Biochemist: What surface does this nanobody cover on its target, an HTH hxlR-type domain-containing protein from Pseudomonas?

Target: MTEEHSFNDTGECHQDTAECQRVRETLARVGDKWSVLIIMRLADAPHRFNELRRVIGGISPRILTLTLRGLERDGLITRTAYDTVPPSVEYKITELGLSLKQAVILLGKWAIDNQEPVHKARELFYKRDPANKAE

Starting nanobody: QVQLQESGGGLVQAGGSLRLSCAASGSRFSLLDLGWYRQAPGKEREFVAAITSEGSTKYADSVKGRFTISRDNAKNTVYLQMNSLKPEDTAVYYCAVILLALNIALYWGQGTQVTVSS

Predicted starting complex, target first:
Amino acid sequence: MTEEHSFNDTGECHQDTAECQRVRETLARVGDKWSVLIIMRLADAPHRFNELRRVIGGISPRILTLTLRGLERDGLITRTAYDTVPPSVEYKITELGLSLKQAVILLGKWAIDNQEPVHKARELFYKRDPANKAE
Amino acid sequence: QVQLQESGGGLVQAGGSLRLSCAASGSRFSLLDLGWYRQAPGKEREFVAAITSEGSTKYADSVKGRFTISRDNAKNTVYLQMNSLKPEDTAVYYCAVILLALNIALYWGQGTQVTVSS
Repeated sequence: MTEEHSFNDTGECHQDTAECQRVRETLARVGDKWSVLIIMRLADAPHRFNELRRVIGGISPRILTLTLRGLERDGLITRTAYDTVPPSVEYKITELGLSLKQAVILLGKWAIDNQEPVHKARELFYKRDPANKAE
Repeated sequence: QVQLQESGGGLVQAGGSLRLSCAASGSRFSLLDLGWYRQAPGKEREFVAAITSEGSTKYADSVKGRFTISRDNAKNTVYLQMNSLKPEDTAVYYCAVILLALNIALYWGQGTQVTVSS
């Protein structure tokens, strides 16, 4: 029987290090700015590559290509090529990608709801030790 | 936790003006970045305007020069002044709290209908 994917107090995954690694990689998507932006825009509508560049803004074609490939690899989006003249490619969010969007929204709401206490904590941190401002 | 309530929508003739208001509660308003979105029937919700906590503004190309976003931190309210209205501006208008770092709207109001007749 394979052990369920879990974290314990020591940070160990019982008996399935590869499964724990996959969860860590999925969580890293939530922290990746470009992945999140692509997921959010594709949740609004399917898009072609250049439309996606335009609606996101500030992303290079190279970074967009790499990020789209990673999201497709992870099953969060699909890529469909249409046999048109000229050929067209469309990206669409999957049900799995929509479920990850909900987690992103919850983290964003936490960040908004907690701006003031985080700000106050940062002020105290830098008052205790002015050397911390060197970053 | 943030709650948003829009008001000021209605019916107006083309070329007319409306001012939308959005009252916010449940968080420190002065720290929020806020925006307006709209959704016409059968269409996707689209960005209209945003204003940062520092007062910087951004507009969709389709409304630039006609719409003005502003905020009054003393009243916890963001406004959208809409001038030179066109029938294509007909939509439900939504106020939103935005996480600008990720360009995501996180909290939404219930919306207010704007109808522009020719």

Structural biologist: A helical patch, reached mainly by CDR3 and CDR1. Every structure and binding effect here is predicted, not measured. Numbering runs sequentially along each chain rather than by an antibody scheme. Edited residues are the nanobody's, and the residues they touch are the target's.

Biochemist: In CDR1, Ser27 grazes Ile112; in CDR3, Leu102 packs against Val36. Characterise the effect of Ser27Thr+Leu102Asp.

Structural biologist: Neutral: predicted binding is about unchanged, so we keep the starting design. Thr27 hydrogen-bonds to Ile112's backbone, but Asp102 only brushes Arg41, and the nanobody's Asn103 loses its backbone hydrogen bond to that arginine. Gains and losses may cancel.

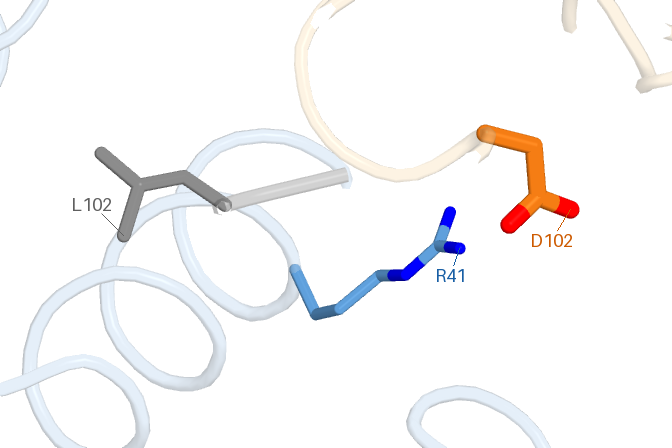
Leu102Asp near Arg41, with the old binder overlaid on the new pose; in close-ups, old side chains are gray, new ones orange and target residues blue. Only one of the repeated predictions is pictured each time, with dashes for its possible hydrogen bonds; the text counts only contacts that most of the models share.

Biochemist: Is the binder improved by Leu102Trp, replacing that same leucine against Val36?

Structural biologist: It appears so, and this becomes the working design. Trp102 reaches the target's Val36, Val104 and Gly108, and its backbone hydrogen-bonds to Arg41. The broad ring probably buries more nonpolar surface.

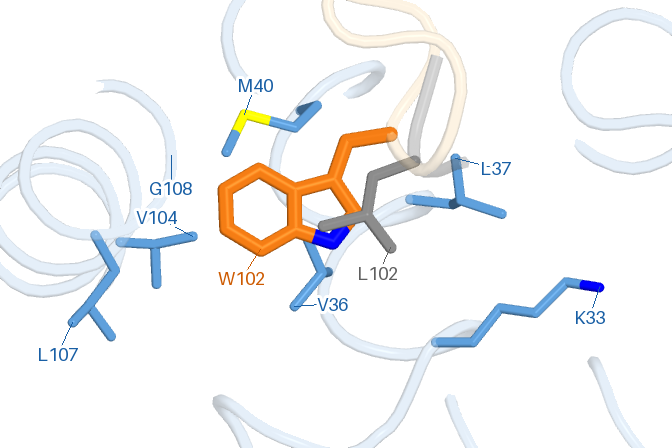
Leu102Trp among the target's Val36, Met40, Val104 and Gly108.

Biochemist: In CDR3, Val97 rests on Ile112, and Leu106 on Ile105, Gly108 and Lys109. Say whether Val97Ala+Leu106Val raises binding.

Structural biologist: It doesn't; predicted binding falls. Ala97 scarcely reaches Ile112, Val106 trades Ile105 for Ile112, and Trp102 leaves Gly108. Shortening both side chains may underfill the interface.

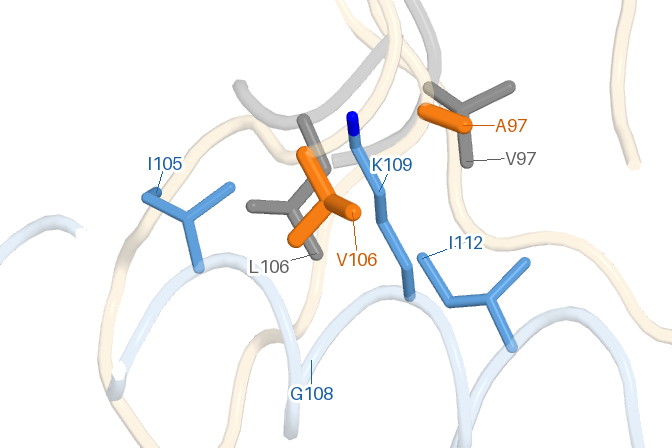
Val97Ala+Leu106Val beside Ile105, Gly108, Lys109 and Ile112.

Biochemist: Leu31 in CDR1 lies against Gln115 and Glu116, with a backbone hydrogen bond to Gln115; Ala101 in CDR3 grazes Leu37. What is your estimate for Leu31Tyr+Ala101Leu?

Structural biologist: Stronger binding, by this estimate, and both edits join the working design. Tyr31 extends the packing to His119, though the hydrogen bond drops out, and Leu101 still only grazes Leu37. The added ring may help, but the pair shares the credit.

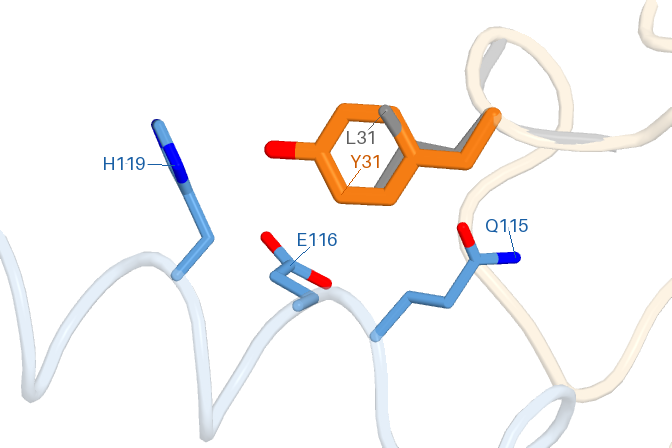
Leu31Tyr beside Gln115, Glu116 and His119.

Biochemist: Tyr31 covers those three residues, while Tyr107 in CDR3 leans on Lys109 and hydrogen-bonds to Asp113. Would Tyr31Gln+Tyr107Lys tighten or loosen the grip?

Structural biologist: Loosen it greatly, in the prediction. No reliable binding pose emerges, so the new contacts are unknown. Losing two rings and placing a positive charge near Lys109 are both plausible causes.

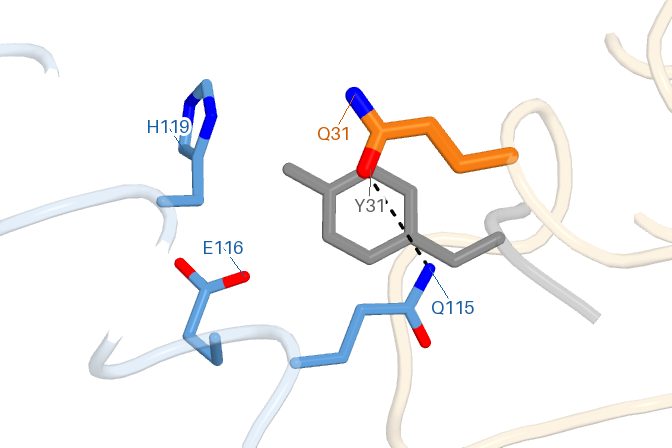
Tyr31Gln with Gln115, Glu116 and His119.

Biochemist: Asn103's backbone bonds to Arg41, and Leu106 sits on Ile105, Gly108 and Lys109. Is Asn103Asp+Leu106Phe an upgrade?

Structural biologist: No, a predicted downgrade. Yet Asp103 keeps the bond, Phe106 adds Ile112, and Val97 regains packing on Ile112. The contacts don't explain the decline.

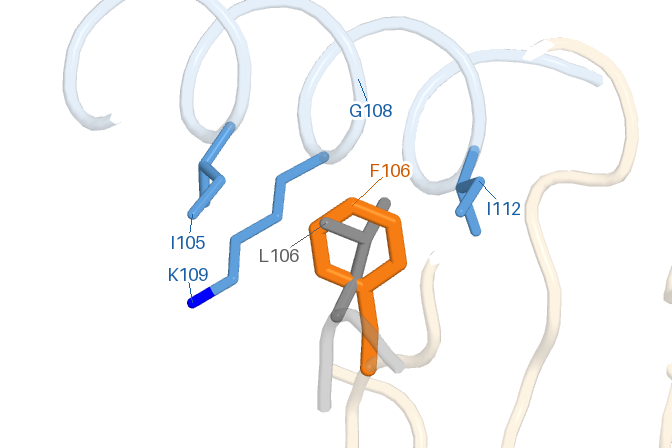
Leu106Phe beside Ile105, Gly108, Lys109 and Ile112.

Biochemist: Arg28 in CDR1 forms a salt bridge with Glu116, and Tyr31 spans Gln115, Glu116 and His119. Characterise Arg28Ser+Tyr31Leu.

Structural biologist: Neutral: computed binding hardly moves, and the working design stays. Ser28 touches Glu116 without a salt bridge; Leu31 loses His119 but recovers the backbone bond to Gln115. So tyrosine alone may not explain the earlier gain.

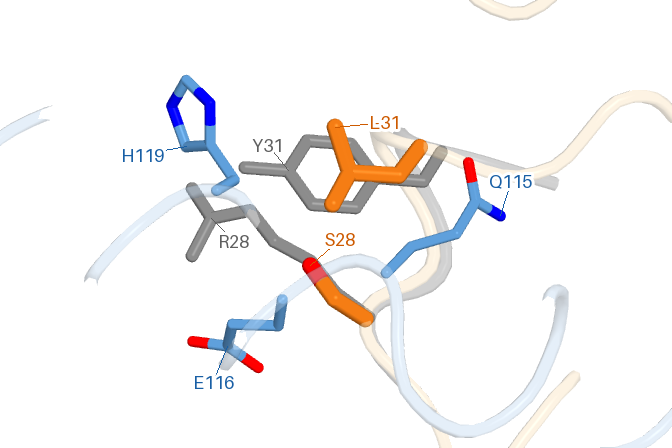
Arg28Ser+Tyr31Leu beside Gln115, Glu116 and His119.

Biochemist: Does Arg28Ser by itself, replacing Glu116's salt-bridge partner, improve the binder?

Structural biologist: It appears not; predicted binding barely changes. Serine still lies against Glu116. The bridge may be worth little because water competes for both charges.

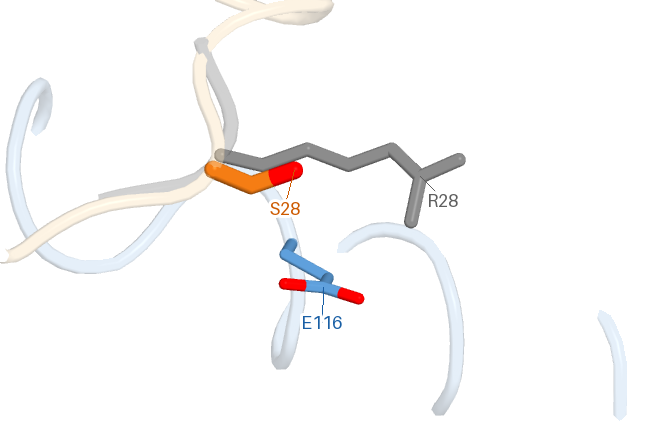
Arg28Ser beside Glu116.

Biochemist: Ser27 brushes Ile112 and Asp113, and Leu99 in CDR3 brushes Gly108 and Ile112. Say whether Ser27Ala+Leu99Arg raises binding.

Structural biologist: It doesn't; predicted binding drops sharply. Ala27 still grazes Ile112, but Arg99 finds no stable partner. Tyr31 leaves Glu116, Leu106 leaves Lys109, and Asn103 loses its bond to Arg41. I suspect a long, charged side chain unsettles the loop on this nonpolar patch, though the edits aren't separated.

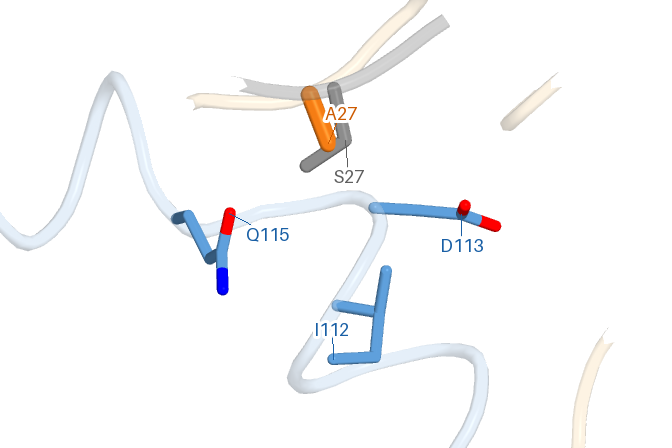
Ser27Ala near Ile112, Asp113 and Gln115.

Biochemist: Trp102 packs against the target's Val36, Val104 and Gly108. Would you estimate that Trp102Leu strengthens, weakens or preserves binding?

Structural biologist: Weakens it greatly, by this estimate. Leucine keeps Val36 and the backbone bond to Arg41, and adds Met40, but loses Val104 and Gly108. This single edit suggests that the ring's reach matters.

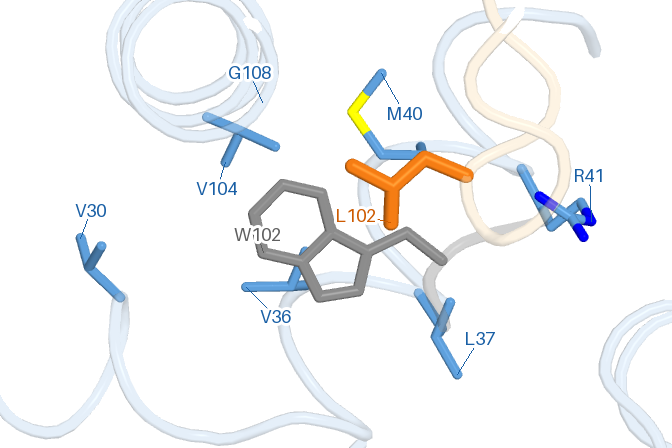
Trp102Leu among the target's Val36, Met40, Arg41, Val104 and Gly108.

Biochemist: Leu99 only skims Gly108 and Ile112. Would Leu99Tyr tighten or loosen the grip?

Structural biologist: Loosen it considerably, the prediction says, even though Tyr99 packs against Ala111 and Ile112. Contacts alone don't account for that. Since the arginine design also suffers, perhaps this spot tolerates little extra bulk or polarity.

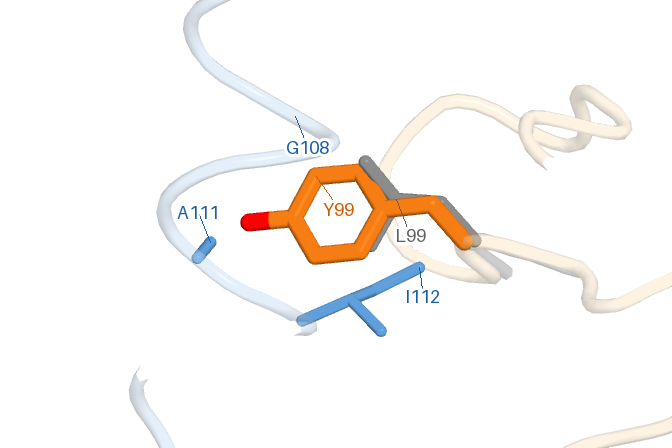
Leu99Tyr beside Gly108, Ala111 and Ile112.

Biochemist: Back to Arg28 and its bridge to Glu116. Is Arg28Val an upgrade?

Structural biologist: No, a predicted sideways move, so arginine stays. Val28 rests on Glu116, and the nanobody's Leu101 picks up Lys33. Again the charge seems dispensable.

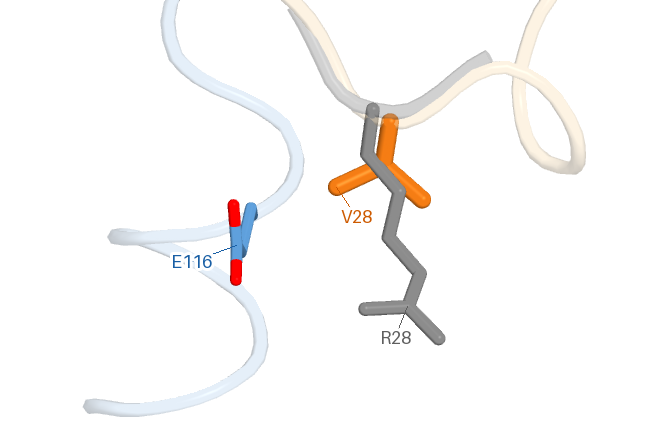
Arg28Val beside Glu116.

Biochemist: In CDR3, Ile104 packs against Met40, and Leu106 against Ile105, Gly108 and Lys109. Characterise Ile104Thr+Leu106Met.

Structural biologist: Favourable: predicted binding improves, making this the working design. Thr104 exchanges Met40 packing for a hydrogen bond to Arg41. Met106 adds Ile112, and Val97 and Leu99 also settle onto it. A hydroxyl suits an arginine neighbour, and flexible methionine may fit where phenylalanine's rigid ring cannot, but neither edit is isolated.

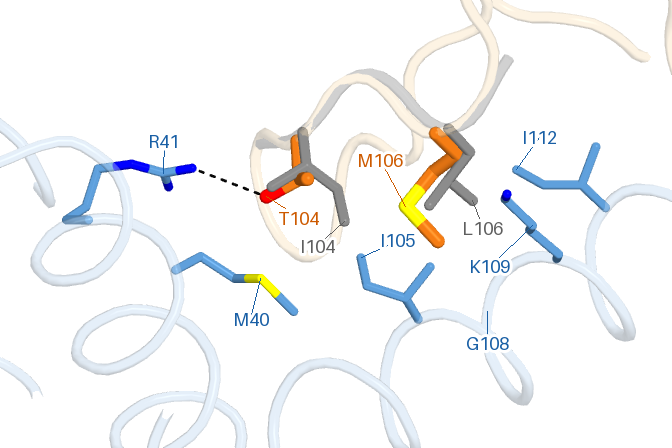
Ile104Thr+Leu106Met with Met40, Arg41, Ile105, Gly108, Lys109 and Ile112.

Biochemist: Arg28 still bridges to Glu116, and Tyr31 covers Gln115, Glu116 and His119, its backbone now bonded to Gln115. Is the binder improved by Arg28Ser+Tyr31Phe?

Structural biologist: It appears not; predicted binding is about level, and neither edit is kept. Ser28 hydrogen-bonds to Glu116, and Phe31 retains all of tyrosine's contacts, so the ring's hydroxyl seems unnecessary.

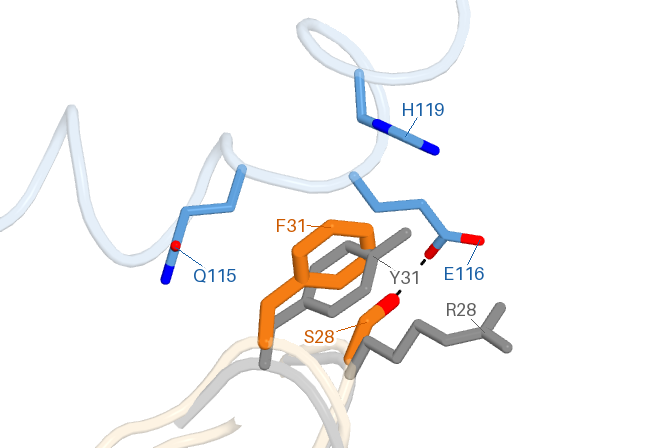
Arg28Ser+Tyr31Phe beside Gln115, Glu116 and His119.

Biochemist: Trp102 spans the target's Val36, Val104 and Gly108; Met106 spans Ile105, Gly108, Lys109 and Ile112. Say whether Trp102Leu+Met106Leu raises binding.

Structural biologist: It doesn't; the predicted loss is large. Leu102 merely skims its neighbours, Leu106, Val97 and Leu99 no longer pack against Ile112, and Asn103 loses its bond to Arg41. Trp102Leu alone is costly in the earlier design, so it probably explains much of this.

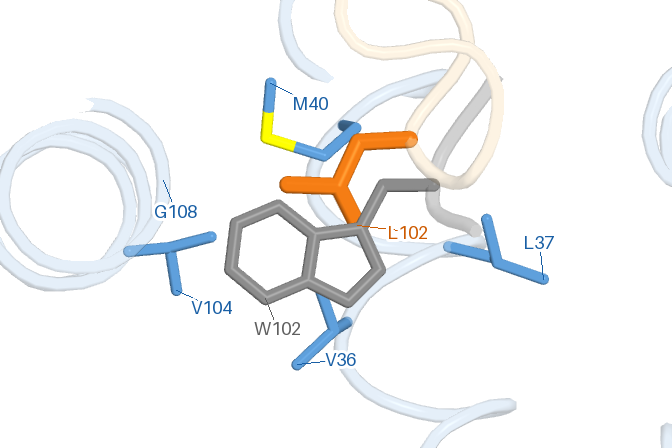
Trp102Leu near the target's Val36, Leu37, Met40, Val104 and Gly108.

Biochemist: Tyr107 leans on Lys109 and hydrogen-bonds to Asp113. What is your best estimate for Tyr107Val?

Structural biologist: Weaker binding, by this estimate. Val107 makes no lasting contact and Leu99 slips off Ile112, although the nanobody's Val2 gains a backbone bond to Asp113. Valine probably lacks the reach, and has no hydroxyl to offer.

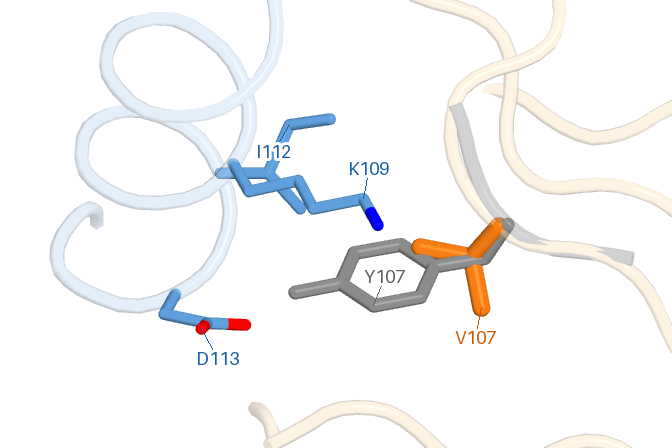
Tyr107Val near Lys109, Ile112 and Asp113.

Biochemist: Val97 sits against Ile112. Would Val97Arg tighten or loosen the grip?

Structural biologist: Loosen it severely, in the prediction, leaving no trustworthy pose. A long, charged side chain probably cannot fit where valine meets a hydrophobic partner.

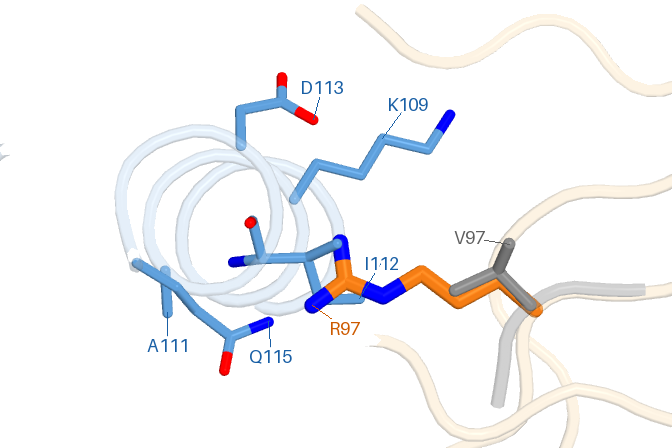
Val97Arg overlaid on the earlier design's pose, near Lys109, Ala111, Ile112, Asp113 and Gln115.

Biochemist: Which design comes out best?

Structural biologist: The one carrying Leu31Tyr+Ala101Leu+Leu102Trp+Ile104Thr+Leu106Met. It is predicted to bind far better than the start, with a confidently modelled interface.

Final nanobody: QVQLQESGGGLVQAGGSLRLSCAASGSRFSYLDLGWYRQAPGKEREFVAAITSEGSTKYADSVKGRFTISRDNAKNTVYLQMNSLKPEDTAVYYCAVILLLWNTAMYWGQGTQVTVSS

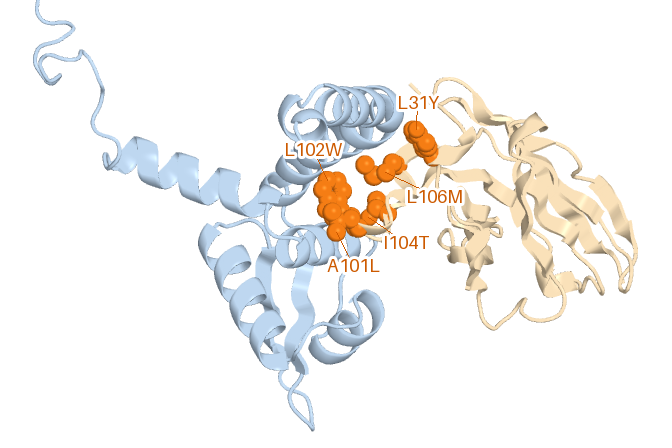
The final complex, with the target pale blue, the binder pale orange and side chains that differ from the start as orange spheres.

Biochemist: So what does this target want from a binder?

Structural biologist: The predictions favor well-fitted hydrophobic packing from CDR3, edged with hydrogen bonds. The clearest preference is tryptophan at nanobody position 102, covering the target's Val36, Val104 and Gly108. Around the target's Ile112, they favor aliphatic Val97 and Leu99, plus Met106, which arrives together with Thr104. The backbones of Trp102 and Asn103 bond to the target's Arg41, as does Thr104, while Tyr107 supplies a ring for Lys109 and a hydrogen bond for Asp113.

CDR1 looks more forgiving: position 31 accepts tyrosine, phenylalanine or leucine against the target's Gln115 and Glu116, and position 28 needs no charge. The predictions argue against arginine at 97, tyrosine and probably arginine at 99, and shrinking 102 or 107. Extra contacts alone don't guarantee better predicted binding.